Mutating a nanobody against a Thioclava oxidoreductase

The target was an oxidoreductase from Thioclava, or possibly one domain of it: MTQIVSKDGFVADQFADLERLAPEDYRPGAALALGPTADPGALAEQLSSAPLVEITVGGFGDGREFSIGALLRRQGYRGHLRACGPLLVDQFRALIRCGFDDIALPDEMAERQPEAQWRAVPFETGYRARLLNA

The starting binder was this nanobody, numbered sequentially along its chain: QVQLVESGGGLVQAGGSLRLSCAASGSNLDPYQQGWYRQAPGKQRELVAAIFIDGRIVYADSVKGRFTLSRDNAKNTVYLQMNSLKPEDTAVYYCNVQSRRVYWGQGTQVTVSS

Predicted structure:
């Protein structure tokens, strides 16, 4: 089971009923499910109609989701961008700064870092939030 | 918050027509796409038709040639004209407004009897 975490805290998954499809099986309007080795440059057709892109992280310390997310935004993807997997609060904050809208956590990870911790840092873009937390 | 007001659903015989409408209102609406999804019992929600900010319209293959999506930009309202309806079109139809946040209407039932 998973928990959605946004800048507003734990929230319902507004895409819960939407099918998740990999690029090779993609149909317009479904959520696009990407692994950590995805090549955003090859996905223009799928991205043009995907309301949600979910990027599965490769594991702790793997930064591939950041690079994939940044490339999606530079290519003009304006839909909902989500990272999925065992993410920590600091990684969540970094993902938001890079243009992600929320994350999906396993329930175990969400329980270990209560909602107050996820909400403790105000949503801000860029440099000043890092200074205040350092 | 964004509010979506749907209308136009109901019961119709196969071969008939219905027109759905969805008016979007609320603060700071900046849609990337607007349109309609549908969900039949026991199935996942699927795209029916959507119009994007660039004016491109995408239809599900199952409805091409029968359904027509249009938008009144001044009123931020989308319309779905559904012609030649089939029993397999029976579903709850949901208005959708998508930006980086997604908004769904409450849904309107369309039932097509044979």
């Amino acid at each position: 089971m998973t928990q959605i975490v946004s800048k507003d805290g734990f929230v319902a998954d507004q895409f819960a009923d939407l099918e998740r499809l990999a690029p090779e099986d993609y149909r317009p309007g479904a959520a696009l499910a990407l692994g950590p080795t995805a090549d955003p440059g090859a996905l223009a057709e799928q991205l043009s109609s995907a309301p949600l892109v979910e990027i599965t992280v490769g594991g702790f310390g793997d930064g591939r989701e950041f690079s994939i997310g940044a490339l999606l935004r530079r290519q003009g993807y304006r839909g909902h961008l989500r990272a999925c997997g065992p993410l920590l609060v600091d990684q969540f904050r970094a993902l938001i700064r890079c243009g992600f809208d929320d994350i999906a956590l396993p329930d175990e990870m969400a329980e270990r870092q209560p909602e107050a911790q996820w909400r403790a840092v105000p949503f801000e873009t860029g440099y000043r939030a890092r200074l205040l937390n350092a | 918050q964004v509010q979506l007001v749907e209308s136009g659903g109901g019961l119709v015989q196969a071969g008939g027509s219905l027109r759905l409408s969805c008016a979007a209102s609320g603060s700071n609406l900046d849609p990337y796409q607007q349109g309609w999804y549908r969900q039949a019992p026991g199935k996942q929600r699927e795209l029916v038709a959507a119009i994007f900010i660039d004016g491109r319209i995408v239809y599900a293959d199952s409805v091409k040639g029968r359904f027509t999506l249009s938008r009144d930009n001044a009123k931020n309202t989308v319309y779905l004209q559904m012609n030649s309806l089939k029993p397999e079109d029976t579903a709850v139809y949901y208005c959708n407004v998508q930006s980086r946040r997604v908004y769904w209407g409450q849904g309107t039932q369309v039932t097509v009897s044979s």

All structures and binding outcomes here come from computation, not from experiment.

The first step made the binder mutations Y32→F in CDR1 and R101→N in CDR3, and the result was predicted to bind more tightly. Y32 had rested against target R78 and G79, whereas F32 kept R78 and spread across target S48, S49, A50 and P51. Without its hydroxyl, the ring may have settled more easily at this helix end. Binder position 101 lost only a faint touch on target D8, although the pairing left the credit unassigned. This design became the reference.

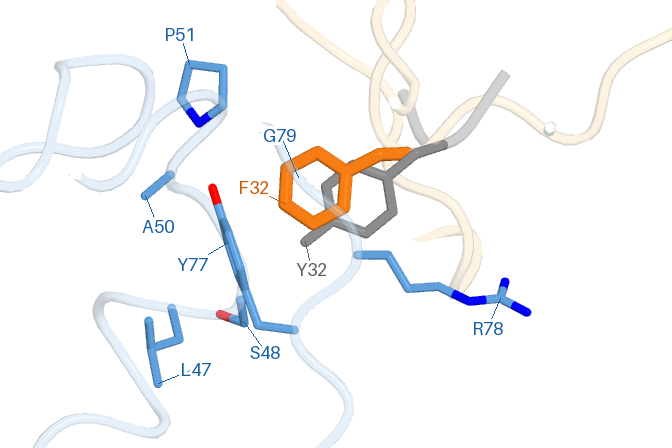
Y32→F near target S48, P51 and R78, with the old side chain gray, the new one orange and target residues blue. The close-ups each come from a single predicted structure, whose polar contacts are dashed; only those that persist from model to model count as bonds in the text.

With S99→N and R100→K in CDR3, the modelled interaction got weaker, and neither was kept. R100 had formed a salt bridge with target D101 and a backbone hydrogen bond to target H80, while S99 had grazed the target's R78 to H80 stretch. Neither replacement held a steady contact, even though lysine preserved the positive charge.

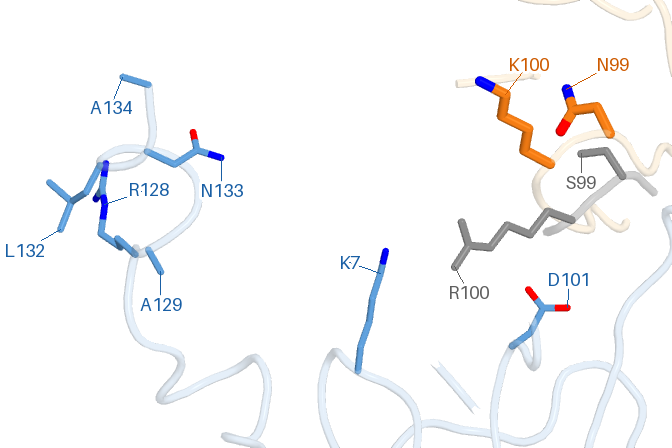
R100→K and S99→N, with target D101, R128 and L132.

Next came R56→G in CDR2 and Q98→L in CDR3, a pair predicted to be very harmful. R56's hydrogen bonds to target S48 disappeared with its side chain. Q98 had lain against target F15 and P51 and bonded to the P51 backbone; leucine, whose side chain cannot hydrogen-bond, met target R128 instead. Either polar loss could have mattered, and the reference stood.

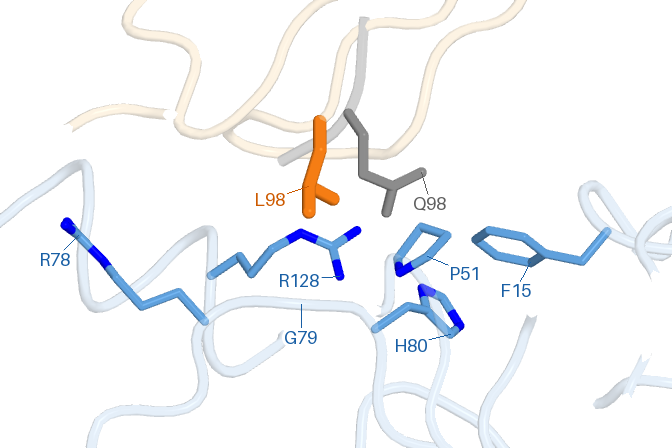
Q98→L among target F15, P51 and R128.

Combining P31→G in CDR1 with R100→Y left the modelled interaction about the same, so the reference was retained. Binder position 31 had no lasting contact before or after. Y100 gave up arginine's links to target H80 and D101, suggesting that these were dispensable, unless the glycine compensated.

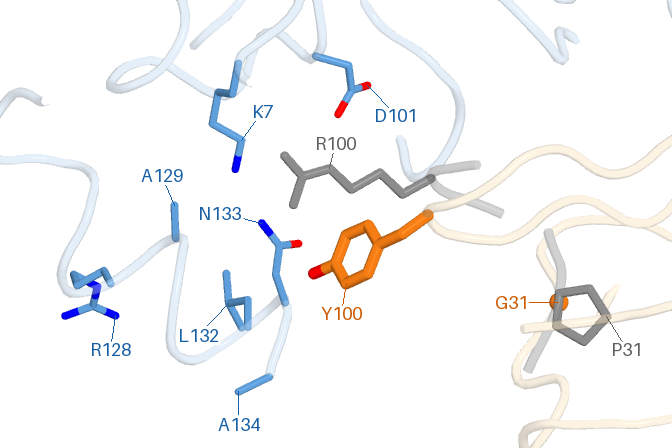
R100→Y and P31→G, with target D101, R128 and L132.

The CDR1 mutations P31→A and Q33→M gave a design that was superior by the score. Q33 had only brushed target S49 and P51, but M33 packed against P51, a plausible match between a flexible nonpolar chain and the proline ring. Binder R56 also gained a hydrogen bond to target S49. A31 made no steady contact, though removing proline could have altered the loop. Both mutations joined the reference.

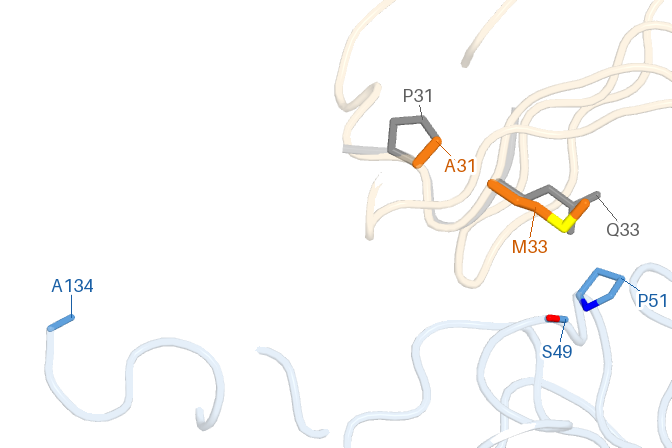
Q33→M and P31→A, with target S49 and P51.

When F52→R in CDR2 was paired with S99→T, the nanobody was predicted to bind far more weakly. F52 had leaned on target S49, while S99 was peripheral. The variant could not be placed reliably, so no new contacts were available to explain the loss, and it was dropped.

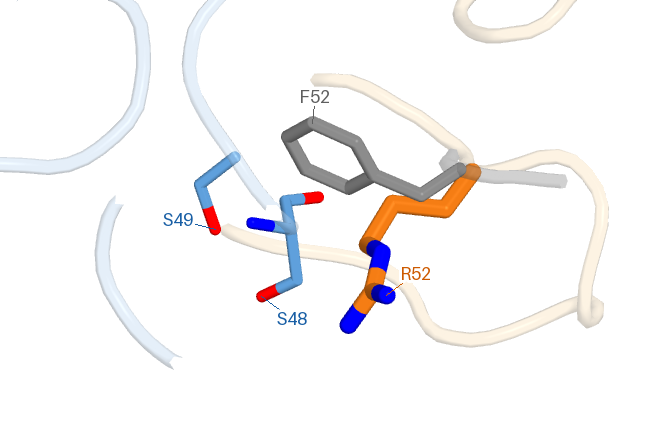
F52→R beside target S48 and S49, with the variant overlaid on the reference pose.

The CDR1 pair D30→L and F32→Y proved far inferior by the score and was discarded. Y32 returned to target R78 and G79, hydrogen-bonding to the R78 backbone but leaving target S48 to A50. Binder R56 also lost bonds to the target's S48 and S49 side chains. Position 30 merely exchanged one glancing contact for another, so the ring's move seemed the likelier cause.

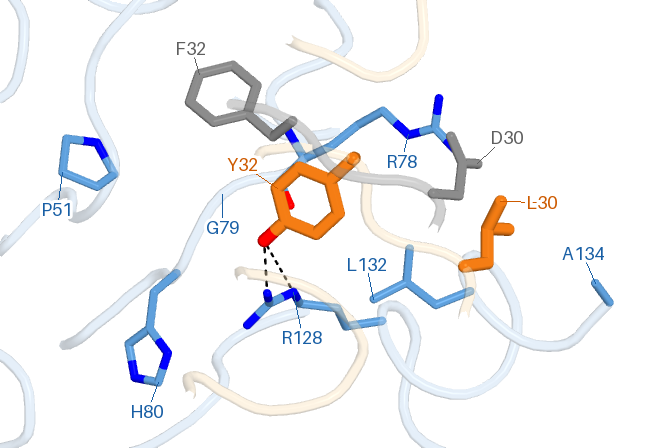
F32→Y and D30→L, with target R78, G79 and L132.

Together, F52→L and the CDR3 mutation V102→F were predicted to be harmless, with no clear gain. L52 covered target S48 and S49, suggesting that an aromatic ring was unnecessary there. F102 lay against target F15 and P51, with a backbone hydrogen bond to target Q14. Binder R56 traded some of its serine hydrogen bonds for a salt bridge to target E45. These exchanges apparently balanced, and the reference stayed.

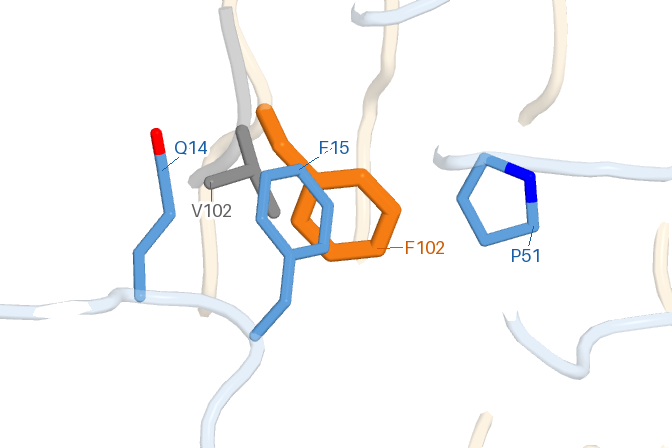
V102→F beside target Q14, F15 and P51.

After R56→S and V102→I, the modelled interaction became much weaker. I102 preserved valine's contacts with target Q14 and F15, but S56 no longer reached target S48 and S49. Binder M33 also came away from target P51. Shortening residue 56 was the more plausible cause, and neither mutation was retained.

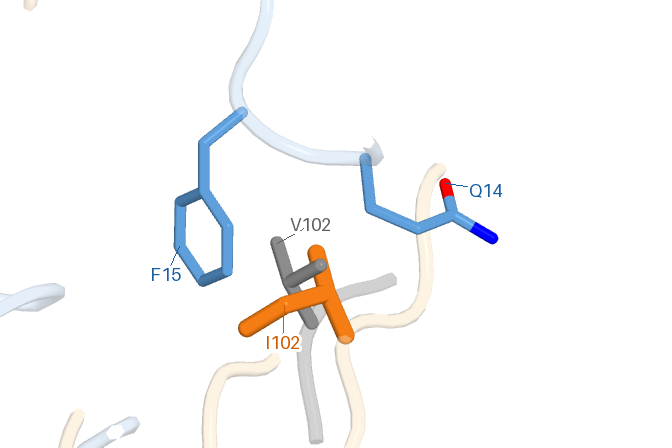
V102→I beside target Q14 and F15.

The following step combined F32→D with V58→M in CDR2 and was predicted to be strongly harmful. Aspartate put a small charged group where a ring had covered target S48 to A50 and R78, while methionine lengthened the side chain facing target P28. Lost packing was a reasonable guess, but the rejected variant had no dependable pose in which to check it.

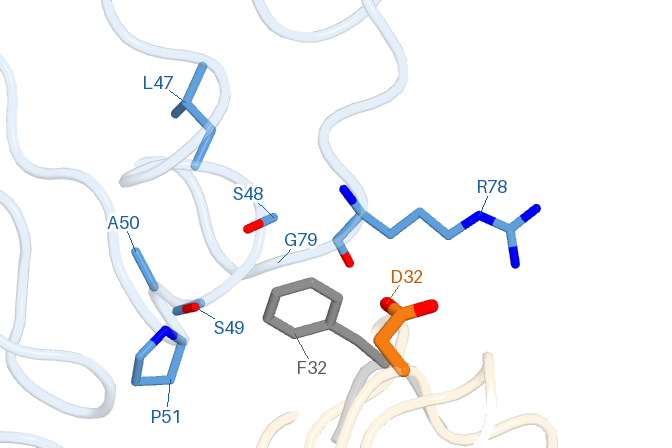
F32→D near target S48, A50 and R78, with the variant overlaid on the reference pose.

A variant carrying V58→R and S99→D was predicted to bind much more weakly and was set aside. It introduced charges at the nonpolar contact with target P28 and beside target R78 to H80. Arginine may have suited the proline poorly, but the placement was too uncertain for contacts to settle the matter.

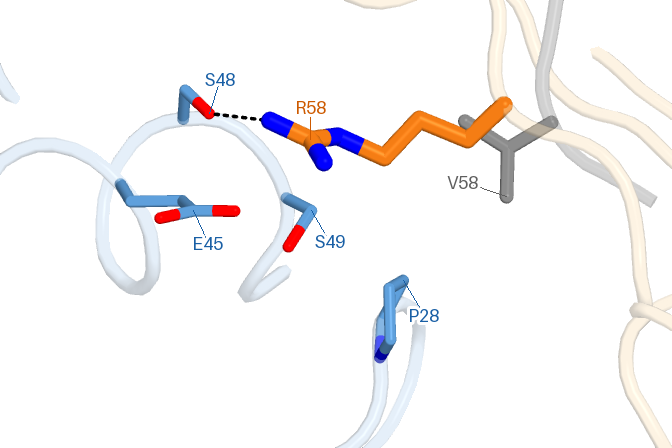
V58→R, with target P28, E45, S48 and S49.

S99→H with R100→D came out about level by the score, leaving the reference in place. There, R100 formed a salt bridge to target D101 and hydrogen bonds involving target R78, H80 and G99, but also sat near the like charge of target R73. Neither new residue engaged the target steadily. Relief of that repulsion, or binder V102's new backbone bond to target Q14, may have offset the losses. A residue with many contacts need not be essential.

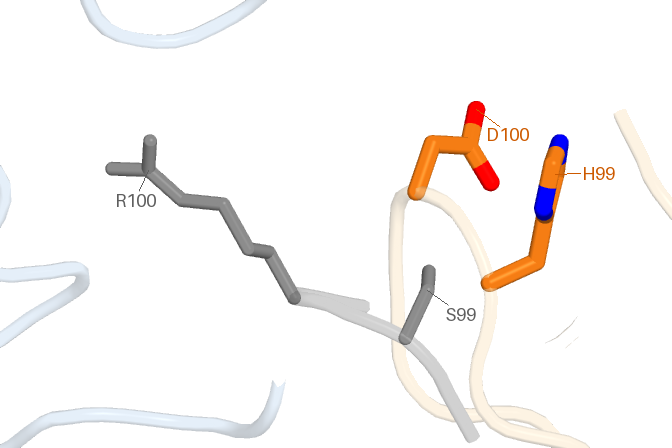
R100→D and S99→H, with the earlier binder overlaid on the new pose.

F52→Y and R100→E made the modelled interaction far weaker and were not adopted. No trustworthy pose emerged. Since an acidic residue had just been tolerated at binder position 100, suspicion fell on the hydroxyl added to the ring that had faced target S49, although glutamate's extra length could also have mattered.

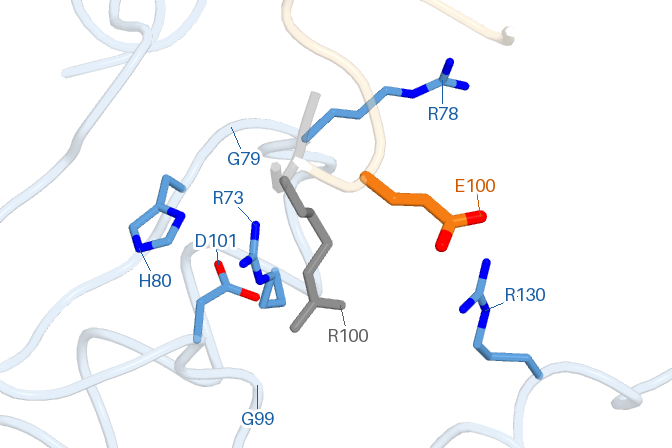
R100→E near target R73, H80 and D101, with the variant overlaid on the reference pose.

Pairing F32→Y with V58→F was predicted to be very harmful, and the reference held. F58 still touched target P28. Y32 hydrogen-bonded to the backbone of target A50, but its packing again retreated to target R78 and G79, and binder M33 lost target P51. As before, an added hydrogen bond apparently failed to replace phenylalanine's broader packing.

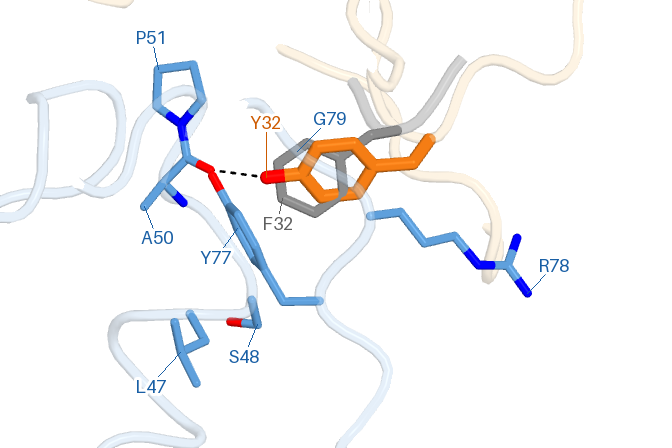
F32→Y among target A50, P51, R78 and G79.

With F32→S and R100→Y, the design was far inferior by the score and went no further. The pose shifted, leaving S32 just grazing target R78 and Y100 against target R128 and L132. Because R100→Y had been tolerated earlier, with a different partner and reference, loss of the ring at 32 was the stronger suspect.

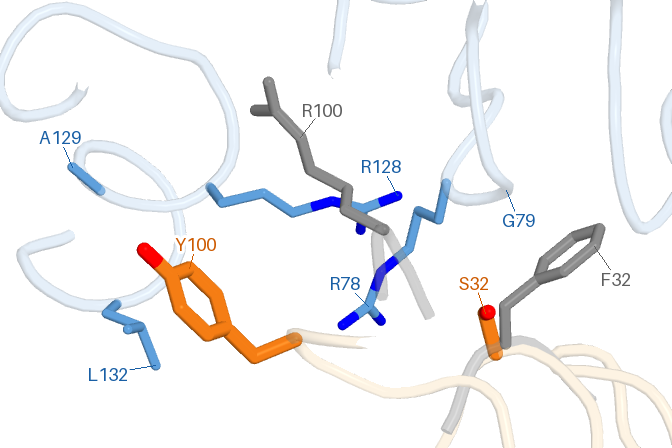
R100→Y and F32→S near target R78, R128 and L132, with the earlier binder overlaid on the new pose.

The CDR2 mutations F52→E and R56→T yielded a nanobody predicted to bind far more weakly. It took a different pose, in which E52 formed a salt bridge with target R128 and T56 had no stable partner. Both positions had let go of the target's S48 and S49 patch, which may have helped fix the orientation. The pair was dropped.

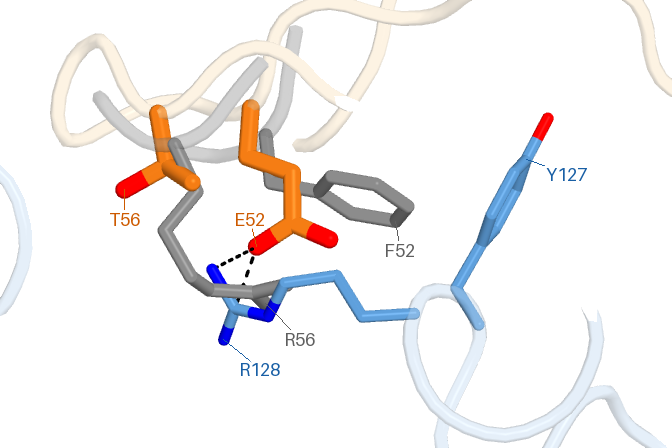
F52→E and R56→T near target Y127 and R128, with the earlier binder overlaid on the new pose.

For R56→T combined with R100→L, the modelled interaction got much weaker, and the reference was unchanged. T56 lacked arginine's hydrogen bonds, and in a displaced pose binder F32 left target S48 to A50 to join L100 near target R128 and L132. That new packing apparently did not make up for the contacts surrendered.

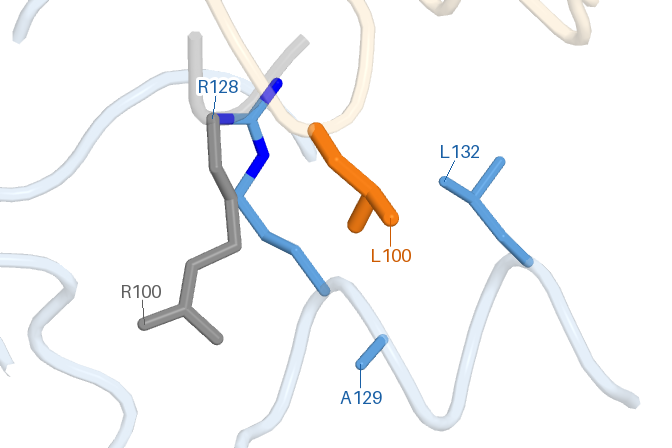
R100→L near target R128, A129 and L132, with the earlier binder overlaid on the new pose.

R100→Y alongside V102→Q was predicted to be severely harmful and was not kept. The variant's position on the target remained uncertain. Given the earlier tolerance of Y100, a polar amide may have been a poor substitute for valine against target Q14 and F15.

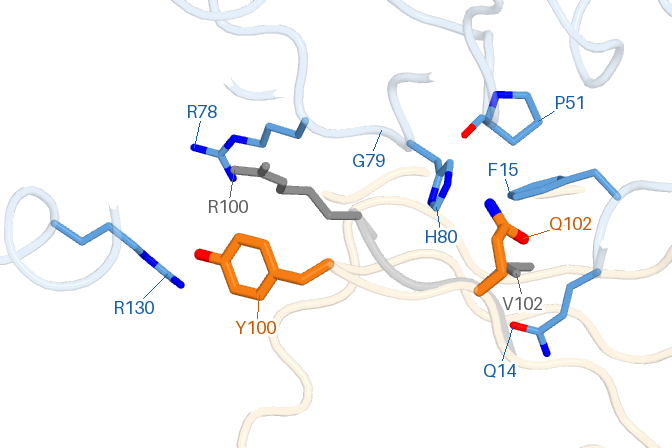
R100→Y and V102→Q near target Q14, F15 and H80, with the variant overlaid on the reference pose.

The best design was therefore the reference from the fifth step, carrying P31→A, Y32→F, Q33→M and R101→N. It was predicted to bind far more tightly than the start, with moderate confidence in its interface.

Its sequence was: QVQLVESGGGLVQAGGSLRLSCAASGSNLDAFMQGWYRQAPGKQRELVAAIFIDGRIVYADSVKGRFTLSRDNAKNTVYLQMNSLKPEDTAVYYCNVQSRNVYWGQGTQVTVSS

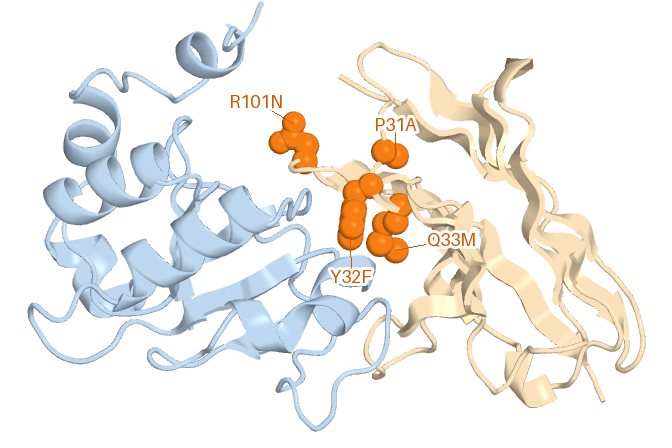
The final complex, with the target pale blue, the binder pale orange and side chains that differ from the start as orange spheres.

Overall, the predictions favored a binder that held the target's S48 to P51 stretch, using phenylalanine at 32, methionine at 33, a nonpolar phenylalanine or leucine at 52, a long hydrogen-bonding arginine at 56 and glutamine at 98. Valine at 58 suited target P28, and valine or phenylalanine at 102 suited target F15. Binder framework residues Y37, Q39, Q44, R45, L47 and W104 met the target's loops at Q14, D17 to E19, P28 and G29, but were never varied. Binder position 100 sometimes tolerated very different side chains, despite arginine's extensive contacts.

The predictions argued against tyrosine or a small polar residue at 32, a shortened side chain at 56, charged or hydroxyl-bearing groups at 52, larger residues at 58, leucine at 98 and glutamine at 102. Because every step changed two residues, each of these preferences remained an inference from paired mutations.